# Changing an antibody interface with a Phyllobacterium DUF7662 protein

The starting design is an antibody Fv modelled against a DUF7662 domain-containing protein from Phyllobacterium.

Starting design: VH: QVQLVQSGAEVKKPGASVKVSCKAFGYTFTSYVMHWVRQAPGQGLEWVGWISPHRGDTRYAQKFQGRVTMTRDTSISTAYMELSRLRSDDTAVYYCARSLKGEYATLASWGQGTMVTVSS VL: DIQMTQSPSSVSASVGDRVTIACQASQYIDDRLNWYQQRPGKAPQLLIYKADSLHSGVPSRFSGSGSGTDFTLTINSLQPEDFATYYCQQGYKGRVTFGGGTKLEIK

Target: MTKYAGLTDYLKRRTEGELTLTFDEIAAIINGYLPKSAEQSQYWEDAAKMCAGHKASQRAGYKTYLVHGNDKVRFIRS

Co-folded model of the target and the binder:
């Protein structure tokens, strides 16, 4: 099982249409650490990049956007 | 500059509770995990737990589960640690410490410490 | 719980010496090991994170190494300000444990 399954499972248990998590909160949810590339908007916003955190969020039905300041991710249920 | 300013020293009797505060300056309070660490006189460092101020999620060391509560007030950028049913071996300096960006379990910036003395 | 064992518990050394401090985890922690320096009466300060990454402003005479369970802090060419207590700390899977500390004293 990848560490990102924890993010998918967490998000699947959410009922909100939208939520925001800090990088530290996401890291704690996966019991691991985000890569430096997660500080770039394309990590969360560009599906063609195939980034693990983006894909895990998509599996739970959420689009992701990097919030300015590069310290939070906005999850919107699509 | 990151700065963490803690509340003043406390003297308590066994069985009481104490609530220590940690006010954050110089960064976005909700973006970083806040740890609490204590140190009994002449002893080593002991992790108490952490809180994520954004959503209020916590994780406590097993030893303190059931006796510690960590909270925060985001409107004043302040974290709190409350320890209940105090006993003499809770006498220690209590520190708050902020995480390092991207390293939530790395304690990069520390408060000055708060001495809590528990004596009968 | 992951226990962290530091050795030695104390060491006496002279300015200019090289000192090595060991830290062993009771189970696999990858590279999730940090080192702190604490001067008497002061709060701890971060030296090294992720086993071998030097924190901003820390002199290059400090270095860390290791992965898995066995970790080392090395101080090359000791300076007077280096006489302090050193702690390792694991941060694996969201919980934190400190080692017992190593007191570095001037000879």
């Amino acid at each position: 099982m990848t560490k990102y399954a924890g993010l998918t499972d967490y998000l699947k248990r959410r009922t909100e249409g939208e939520l925001t998590l800090t990088f530290d909160e996401i890291a704690a949810i996966i019991n691991g650490y985000l890569p430096k590339s997660a500080e770039q908007s394309q990590y969360w916003e560009d599906a063609a990049k195939m980034c693990a955190g983006h894909k895990a969020s998509q599996r739970a039905g959420y689009k992701t956007y990097l919030v300015h300041g590069n310290d939070k991710v906005r999850f919107i249920r699509s | 500059q990151v700065q963490l300013v803690q509340s003043g020293a406390e003297v308590k009797k066994p069985g009481a509770s104490v609530k220590v505060s940690c006010k954050a300056f110089g960064y976005t309070f909700t973006s970083y995990v806040m740890h609490w660490v204590r140190q009994a006189p002449g002893q080593g460092l002991e992790w108490v737990g952490w809180i994520s101020p954004h959503r209020g999620d916590t994780r406590y060391a097993q030893k303190f589960q059931g006796r510690v509560t960590m909270t925060r007030d985001t409107s004043i950028s302040t974290a709190y640690m409350e320890l209940s049913r105090l006993r003499s071996d809770d006498t220690a300096v209590y520190y708050c410490a902020r995480s390092l960006k991207g390293e939530y379990a790395t304690l990069a910036s520390w408060g000055q410490g708060t001495m809590v003395t528990v004596s009968s | 719980d992951i226990q962290m064992t530091q050795s030695p518990s104390s060491v006496s050394a002279s300015v200019g010496d090289r000192v090595t401090i060991a830290c062993q985890a009771s189970q696999y922690i990858d590279d999730r090991l940090n080192w702190y320096q604490q001067r008497p009466g002061k709060a701890p300060q971060l030296l090294i994170y992720k086993a071998d990454s030097l924190h901003s402003g820390v002199p290059s005479r400090f270095s860390g190494s290791g992965s898995g369970t066995d970790f080392t802090l090395t101080i090359n060419s000791l300076q007077p300000e280096d006489f302090a207590t050193y702690y390792c700390q694991q941060g694996y899977k969201g919980r934190v444990t400190f080692g017992g500390g190593t007191k570095l004293e001037i000879k």

All structures and outcomes here are predictions, not measurements. Numbering is sequential along each chain.

The heavy chain sits against a target helix carrying D24 and E25. Heavy-chain S99 and the V33 backbone hydrogen-bond to target D24, while heavy-chain S52 and H54 bond to target E25. Heavy-chain W50 and Y104 cover target A28. In a neighboring loop, target Y33 meets heavy-chain E103 and light-chain R32.

Each variant is compared with its parent, the best design so far.

## Heavy-chain T106V

What happens when valine replaces this CDR-H3 threonine?

Result: The calculation strongly disfavors it. T106 has no steady target contact, yet exchanging its hydroxyl for a methyl leaves the antibody without a reliable placement. The contacts do not explain why.

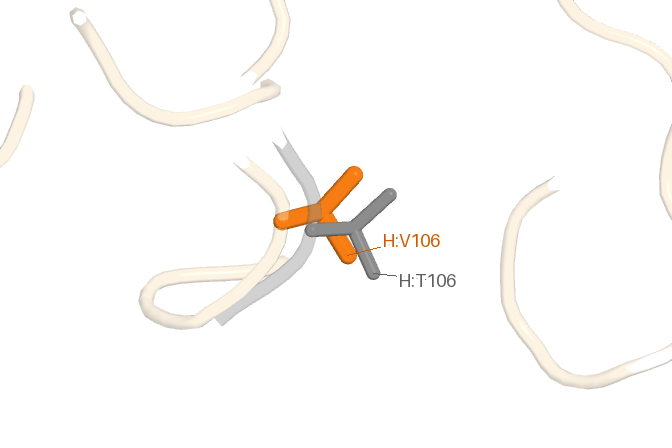
Heavy-chain T106V, old side chain gray and new orange, with no target residue (blue in close-ups) near enough to draw. Only one of the repeated predictions is pictured each time, with dashes for its possible hydrogen bonds; the text follows the consensus of the predictions, so the two can differ.

## Light-chain R32Q

How does neutral glutamine compare with arginine in CDR-L1?

Result: It is strongly disfavored. The arginine rests against target Y33, whereas the variant cannot be placed with confidence. Its reach or positive charge may suit that aromatic ring.

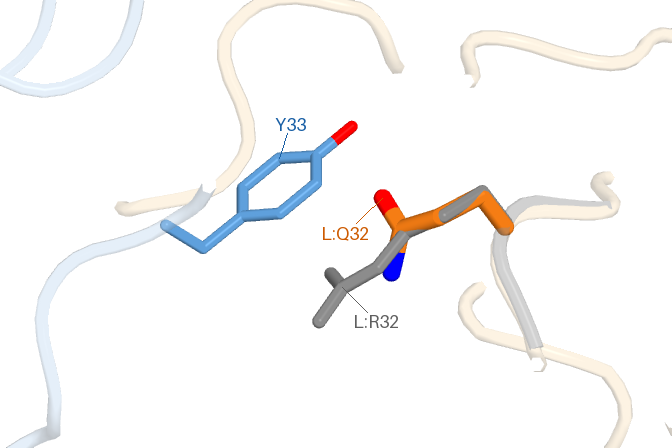
Light-chain R32Q beside target Y33, overlaid on the parent's pose.

## Heavy-chain R55Y and E103M

What follows from tyrosine in CDR-H2 together with methionine in CDR-H3?

Result: The pair is favored and becomes the parent. Position 55 sheds a like-charge approach to target R14, contact with L21 and a backbone hydrogen bond to E25. The tyrosine still touches target E25 and bonds to the T20 backbone.

M103 stays against target Y33 and adds a backbone hydrogen bond to target D24, while light-chain D31 gains a bond to Y33. Uncharged methionine plausibly suits the ring better than glutamate, but this comparison cannot separate the changes.

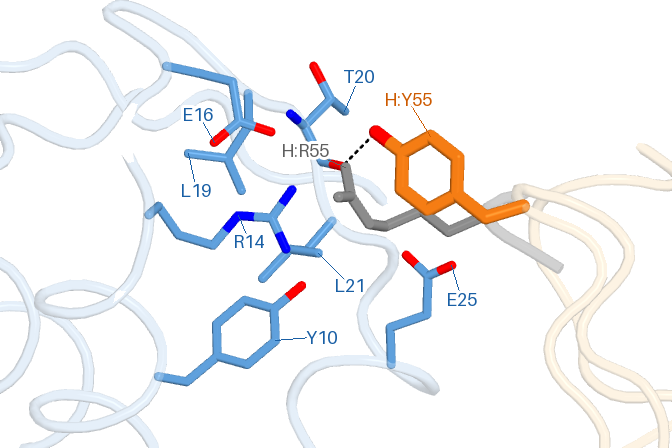
Heavy-chain R55Y among target residues including R14, T20, L21 and E25.

## Heavy-chain S99F

How does phenylalanine fare at the start of CDR-H3?

Result: The calculation disfavors it by a wide margin. The hydroxyl that bonds to target D24 disappears, and no dependable docking remains. A bulky nonpolar ring probably fits poorly beside that carboxylate.

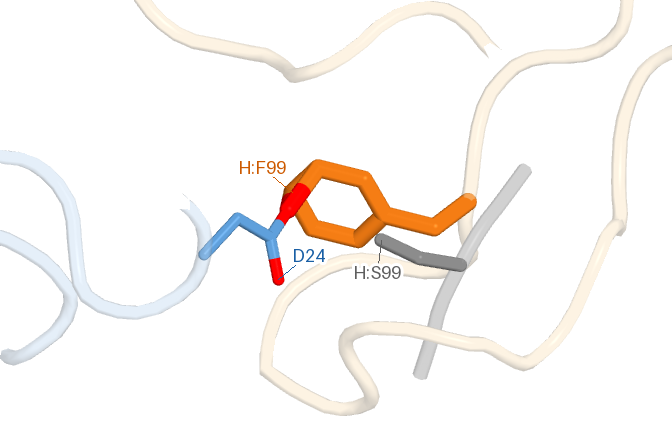
Heavy-chain S99F beside target D24.

## Heavy-chain S31Y and light-chain D31N

What comes of pairing tyrosine in CDR-H1 with asparagine in CDR-L1?

Result: This combination is strongly disfavored. In the parent, heavy-chain S31 touches target D71, and light-chain D31 hydrogen-bonds to target Y33. The variant's placement is uncertain; added bulk, lost charge or both could be responsible.

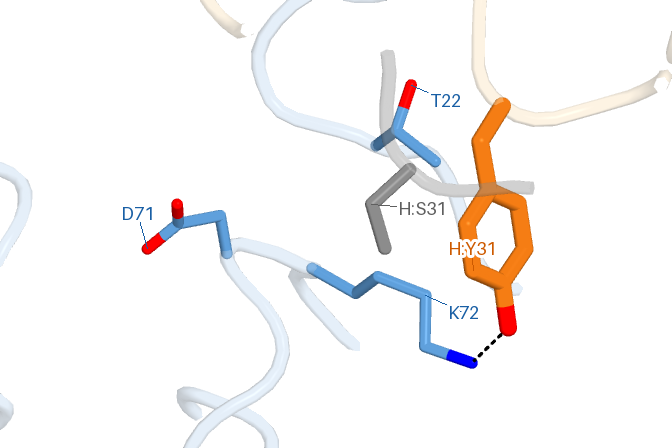
Heavy-chain S31Y near target T22, D71 and K72.

## Heavy-chain S52Q and light-chain K50Y

How does the design respond to glutamine in CDR-H2 and tyrosine in CDR-L2?

Result: The calculation heavily disfavors the pair. Heavy-chain S52 bonds to target E25 and light-chain K50 lies against target Y33, but their replacements yield no trustworthy arrangement. Either bulkier side chain might crowd its partner.

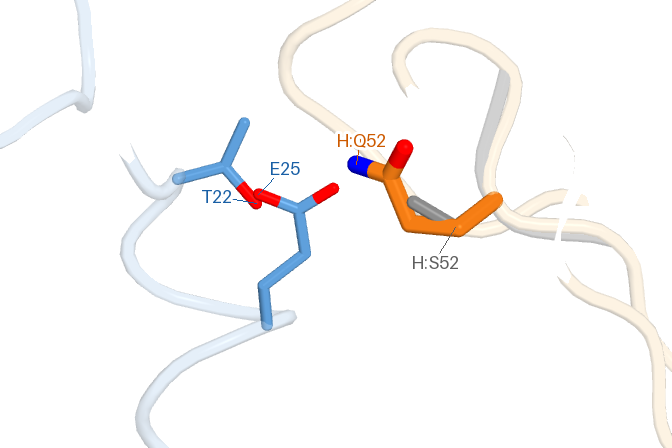
Heavy-chain S52Q near target T22 and E25, overlaid on the parent's pose.

## Heavy-chain Y55R

What happens when arginine returns to CDR-H2 while M103 stays?

Result: The change is favored and carried forward. Arginine gives up tyrosine's bond to target T20, regaining contact with L21 and the backbone bond to E25. Heavy-chain S52 also settles against target E25, while light-chain D31 loses its bond to target Y33. The fit apparently outweighs the like charge of target R14.

Only heavy-chain E103M now differs from the start, so the methionine accounts for the earlier pair's gain.

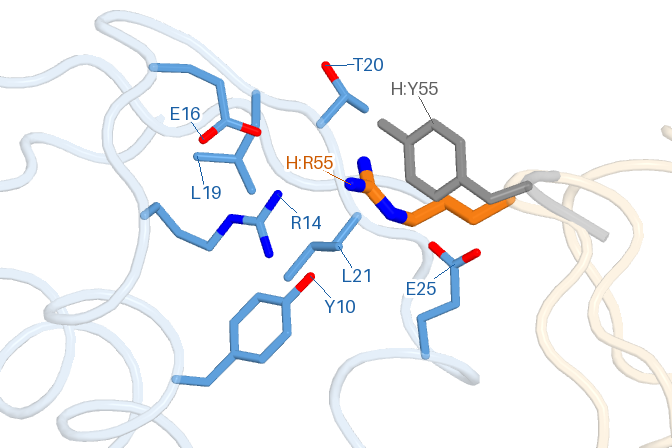
Heavy-chain Y55R among target residues including R14, E16, L21 and E25.

## Light-chain G91V

What does valine do in place of this CDR-L3 glycine?

Result: The calculation favors it, making this the new parent. Glycine has no steady target contact, whereas valine reaches target Y33, probably improving the ring's nonpolar cover.

On the heavy chain, R59 gains hydrogen bonds to target N31 and the A28 backbone, Y32 replaces Y104 against target D24, and D57 no longer lies close to like-charged target E25.

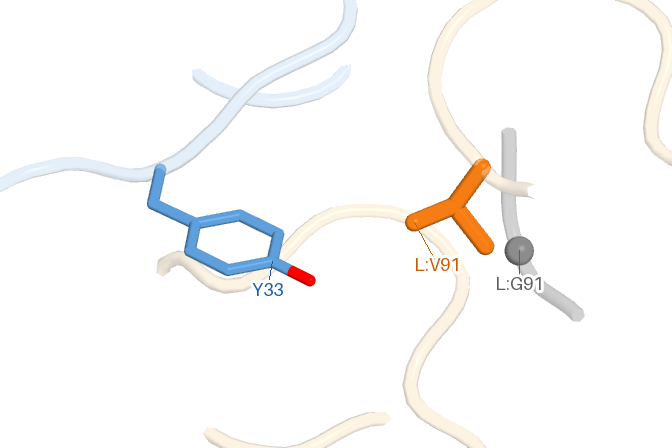
Light-chain G91V beside target Y33.

## Heavy-chain G102L

What does leucine do in place of this CDR-H3 glycine?

Result: It is disfavored. Leucine keeps the backbone bond with target L34 and adds contact with F23, L34 and E39, but loses glycine's backbone bond to target D24. Heavy-chain K101 trades its bond to the target N70 backbone for a salt bridge with D71, and heavy-chain S31 loses its bond to target K72. The extra packing seemingly cannot repay the lost hydrogen bonds.

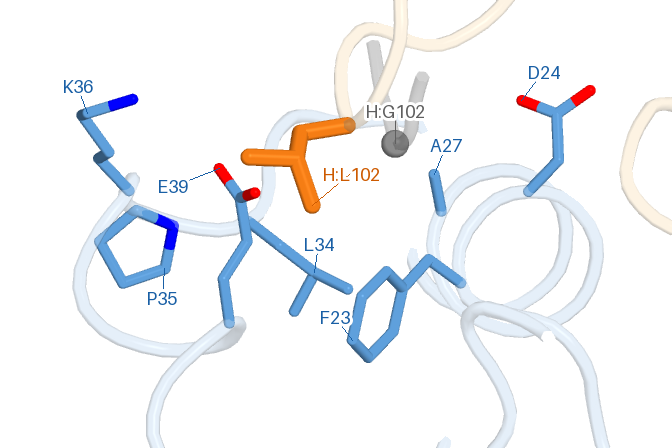
Heavy-chain G102L among target residues including F23, D24, L34 and E39.

## Heavy-chain K101N and T106L

How do asparagine and leucine fare together in CDR-H3?

Result: They are strongly disfavored. In the parent, K101 forms a salt bridge with target E39, bonds to the N70 backbone and touches F23 and D71, while T106 only grazes target Y33. The variant has no reliable placement. Losing lysine's charge and reach may matter, but so may losing the threonine, as T106V suggests.

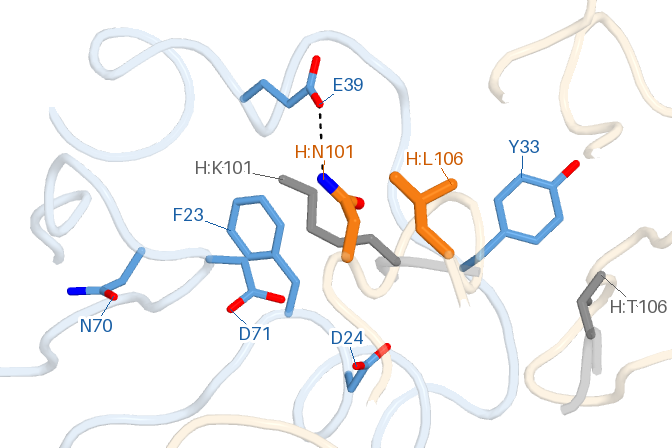
Heavy-chain K101N and T106L with target residues including Y33, E39, N70 and D71.

## Heavy-chain Y32E

What is the effect of exchanging tyrosine for glutamate in CDR-H1?

Result: The calculation disfavors the exchange. A ring resting on target D24 becomes a negative charge beside that aspartate, which likely causes repulsion.

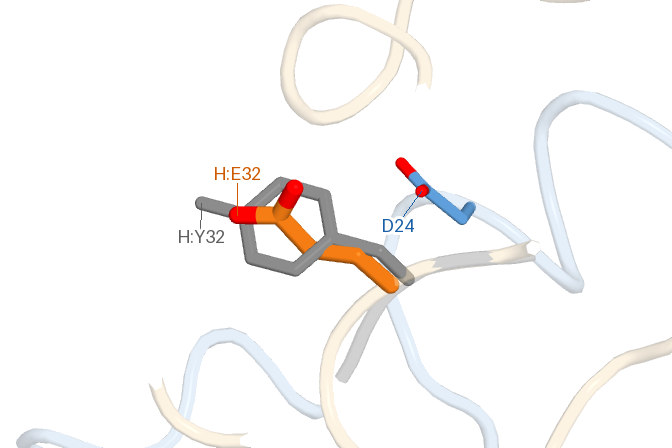
Heavy-chain Y32E beside target D24.

## Heavy-chain R59P and S99R

What follows from proline in CDR-H2 and arginine in CDR-H3?

Result: Together they are heavily disfavored. The parent's R59 bonds to target N31 and the A28 backbone, and its S99 to target D24; the variant's contacts cannot be assigned confidently. Proline may distort the backbone, and arginine, although opposite in charge to D24, may be too large here.

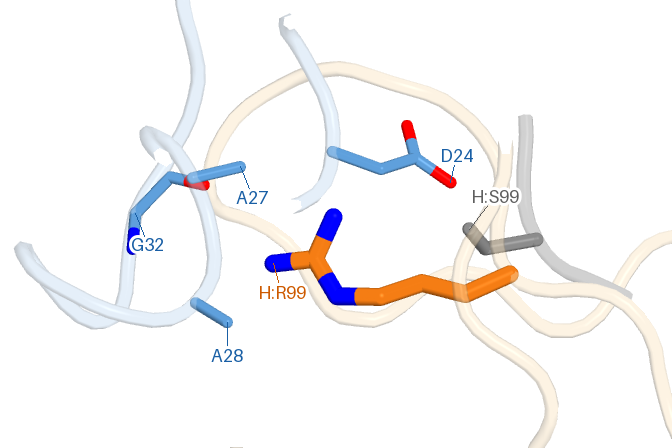
Heavy-chain S99R near target D24, A27, A28 and G32, overlaid on the parent's pose.

## Heavy-chain S52K and G102R

How does the design respond to new positive charges in CDR-H2 and CDR-H3?

Result: The calculation strongly disfavors them. The parent's serine bonds to target E25, and its glycine backbone to target D24 and L34. With both replaced, no convincing complex emerges. Long side chains may lack room, though neither change can be singled out.

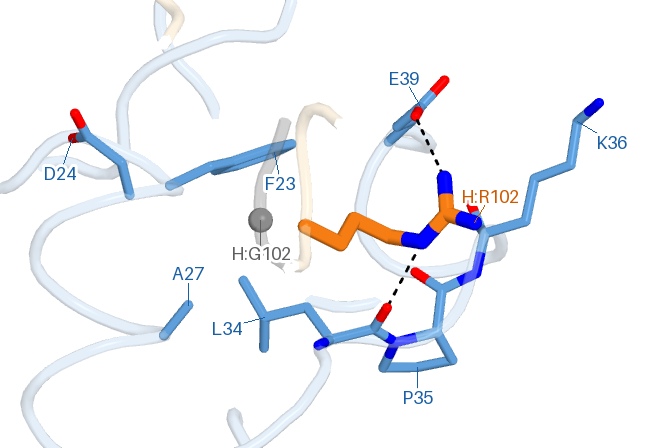
Heavy-chain G102R among target residues including D24, L34, K36 and E39.

## Heavy-chain H54N

How does asparagine compare with histidine in CDR-H2?

Result: The two are about level, so the parent stays. Asparagine preserves contact with target T22 and the hydrogen bond to E25, and bonds to the T20 backbone instead of resting against that residue. Heavy-chain R55 loses contact with target L21. These shifts appear to balance.

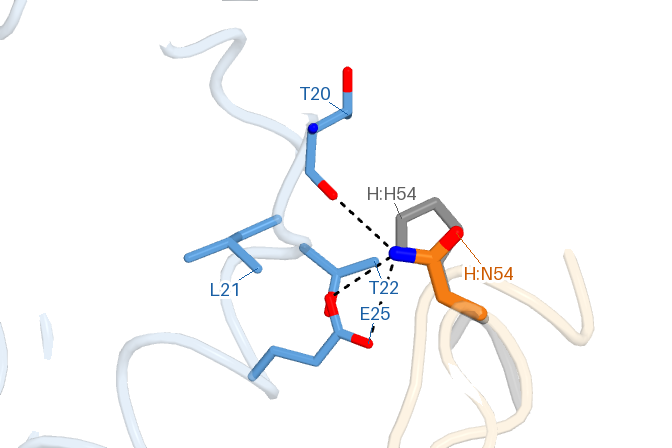
Heavy-chain H54N near target T20, L21, T22 and E25.

## Light-chain G94S

What happens when serine replaces this CDR-L3 glycine?

Result: The variant is disfavored. Either residue only brushes target N31, but other contacts shift. Heavy-chain Y104 and the light-chain Y92 backbone gain bonds to N31, while heavy-chain R59 loses its bonds to target A28 and N31. Y104 also replaces heavy-chain Y32 against target D24. This partly reverses the rearrangement accompanying G91V, which may explain the setback.

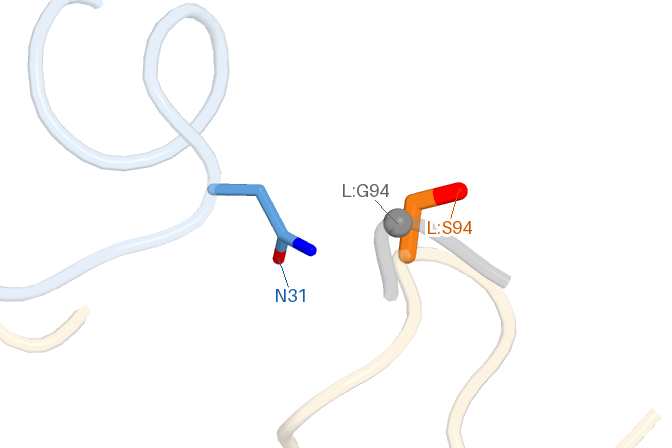
Light-chain G94S beside target N31.

## The final design and what the target wants

The best design carries heavy-chain E103M and light-chain G91V. It is strongly favored over the start, and its interface is predicted with confidence.

Final design: VH: QVQLVQSGAEVKKPGASVKVSCKAFGYTFTSYVMHWVRQAPGQGLEWVGWISPHRGDTRYAQKFQGRVTMTRDTSISTAYMELSRLRSDDTAVYYCARSLKGMYATLASWGQGTMVTVSS VL: DIQMTQSPSSVSASVGDRVTIACQASQYIDDRLNWYQQRPGKAPQLLIYKADSLHSGVPSRFSGSGSGTDFTLTINSLQPEDFATYYCQQVYKGRVTFGGGTKLEIK

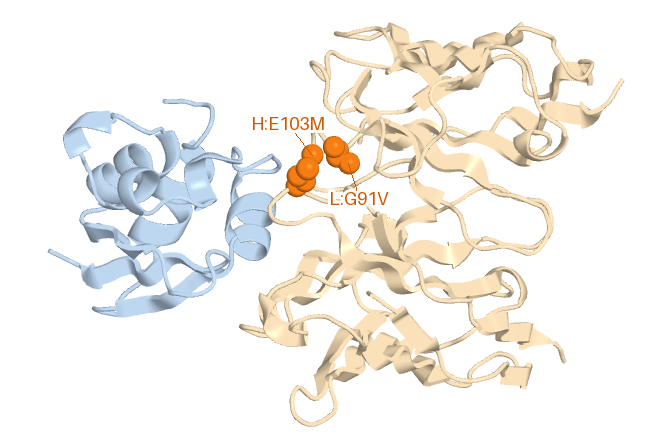
The final complex, target pale blue and binder pale orange, with the heavy-chain E103M and light-chain G91V side chains as orange spheres.

Around target Y33, the predictions favor nonpolar side chains at heavy-chain 103 and light-chain 91, alongside light-chain R32 and K50. At target D24 and E25, they favor hydrogen bonds from small heavy-chain residues: S52, S99 and the backbones of V33 and G102. Heavy-chain 54 accepts histidine or asparagine.

Aromatic heavy-chain Y32, W50 and Y104 cover the target helix. Long, basic heavy-chain residues reach the surrounding polar groups, with R55 meeting target Y10 and E16, R59 meeting N31, and K101 meeting E39.

The predictions argue against an acid at heavy-chain 32, bulk at heavy-chain 99 or 102, and replacing heavy-chain T106 or light-chain G94. Enlarging heavy-chain S52 also looks risky, though that evidence comes only from paired changes.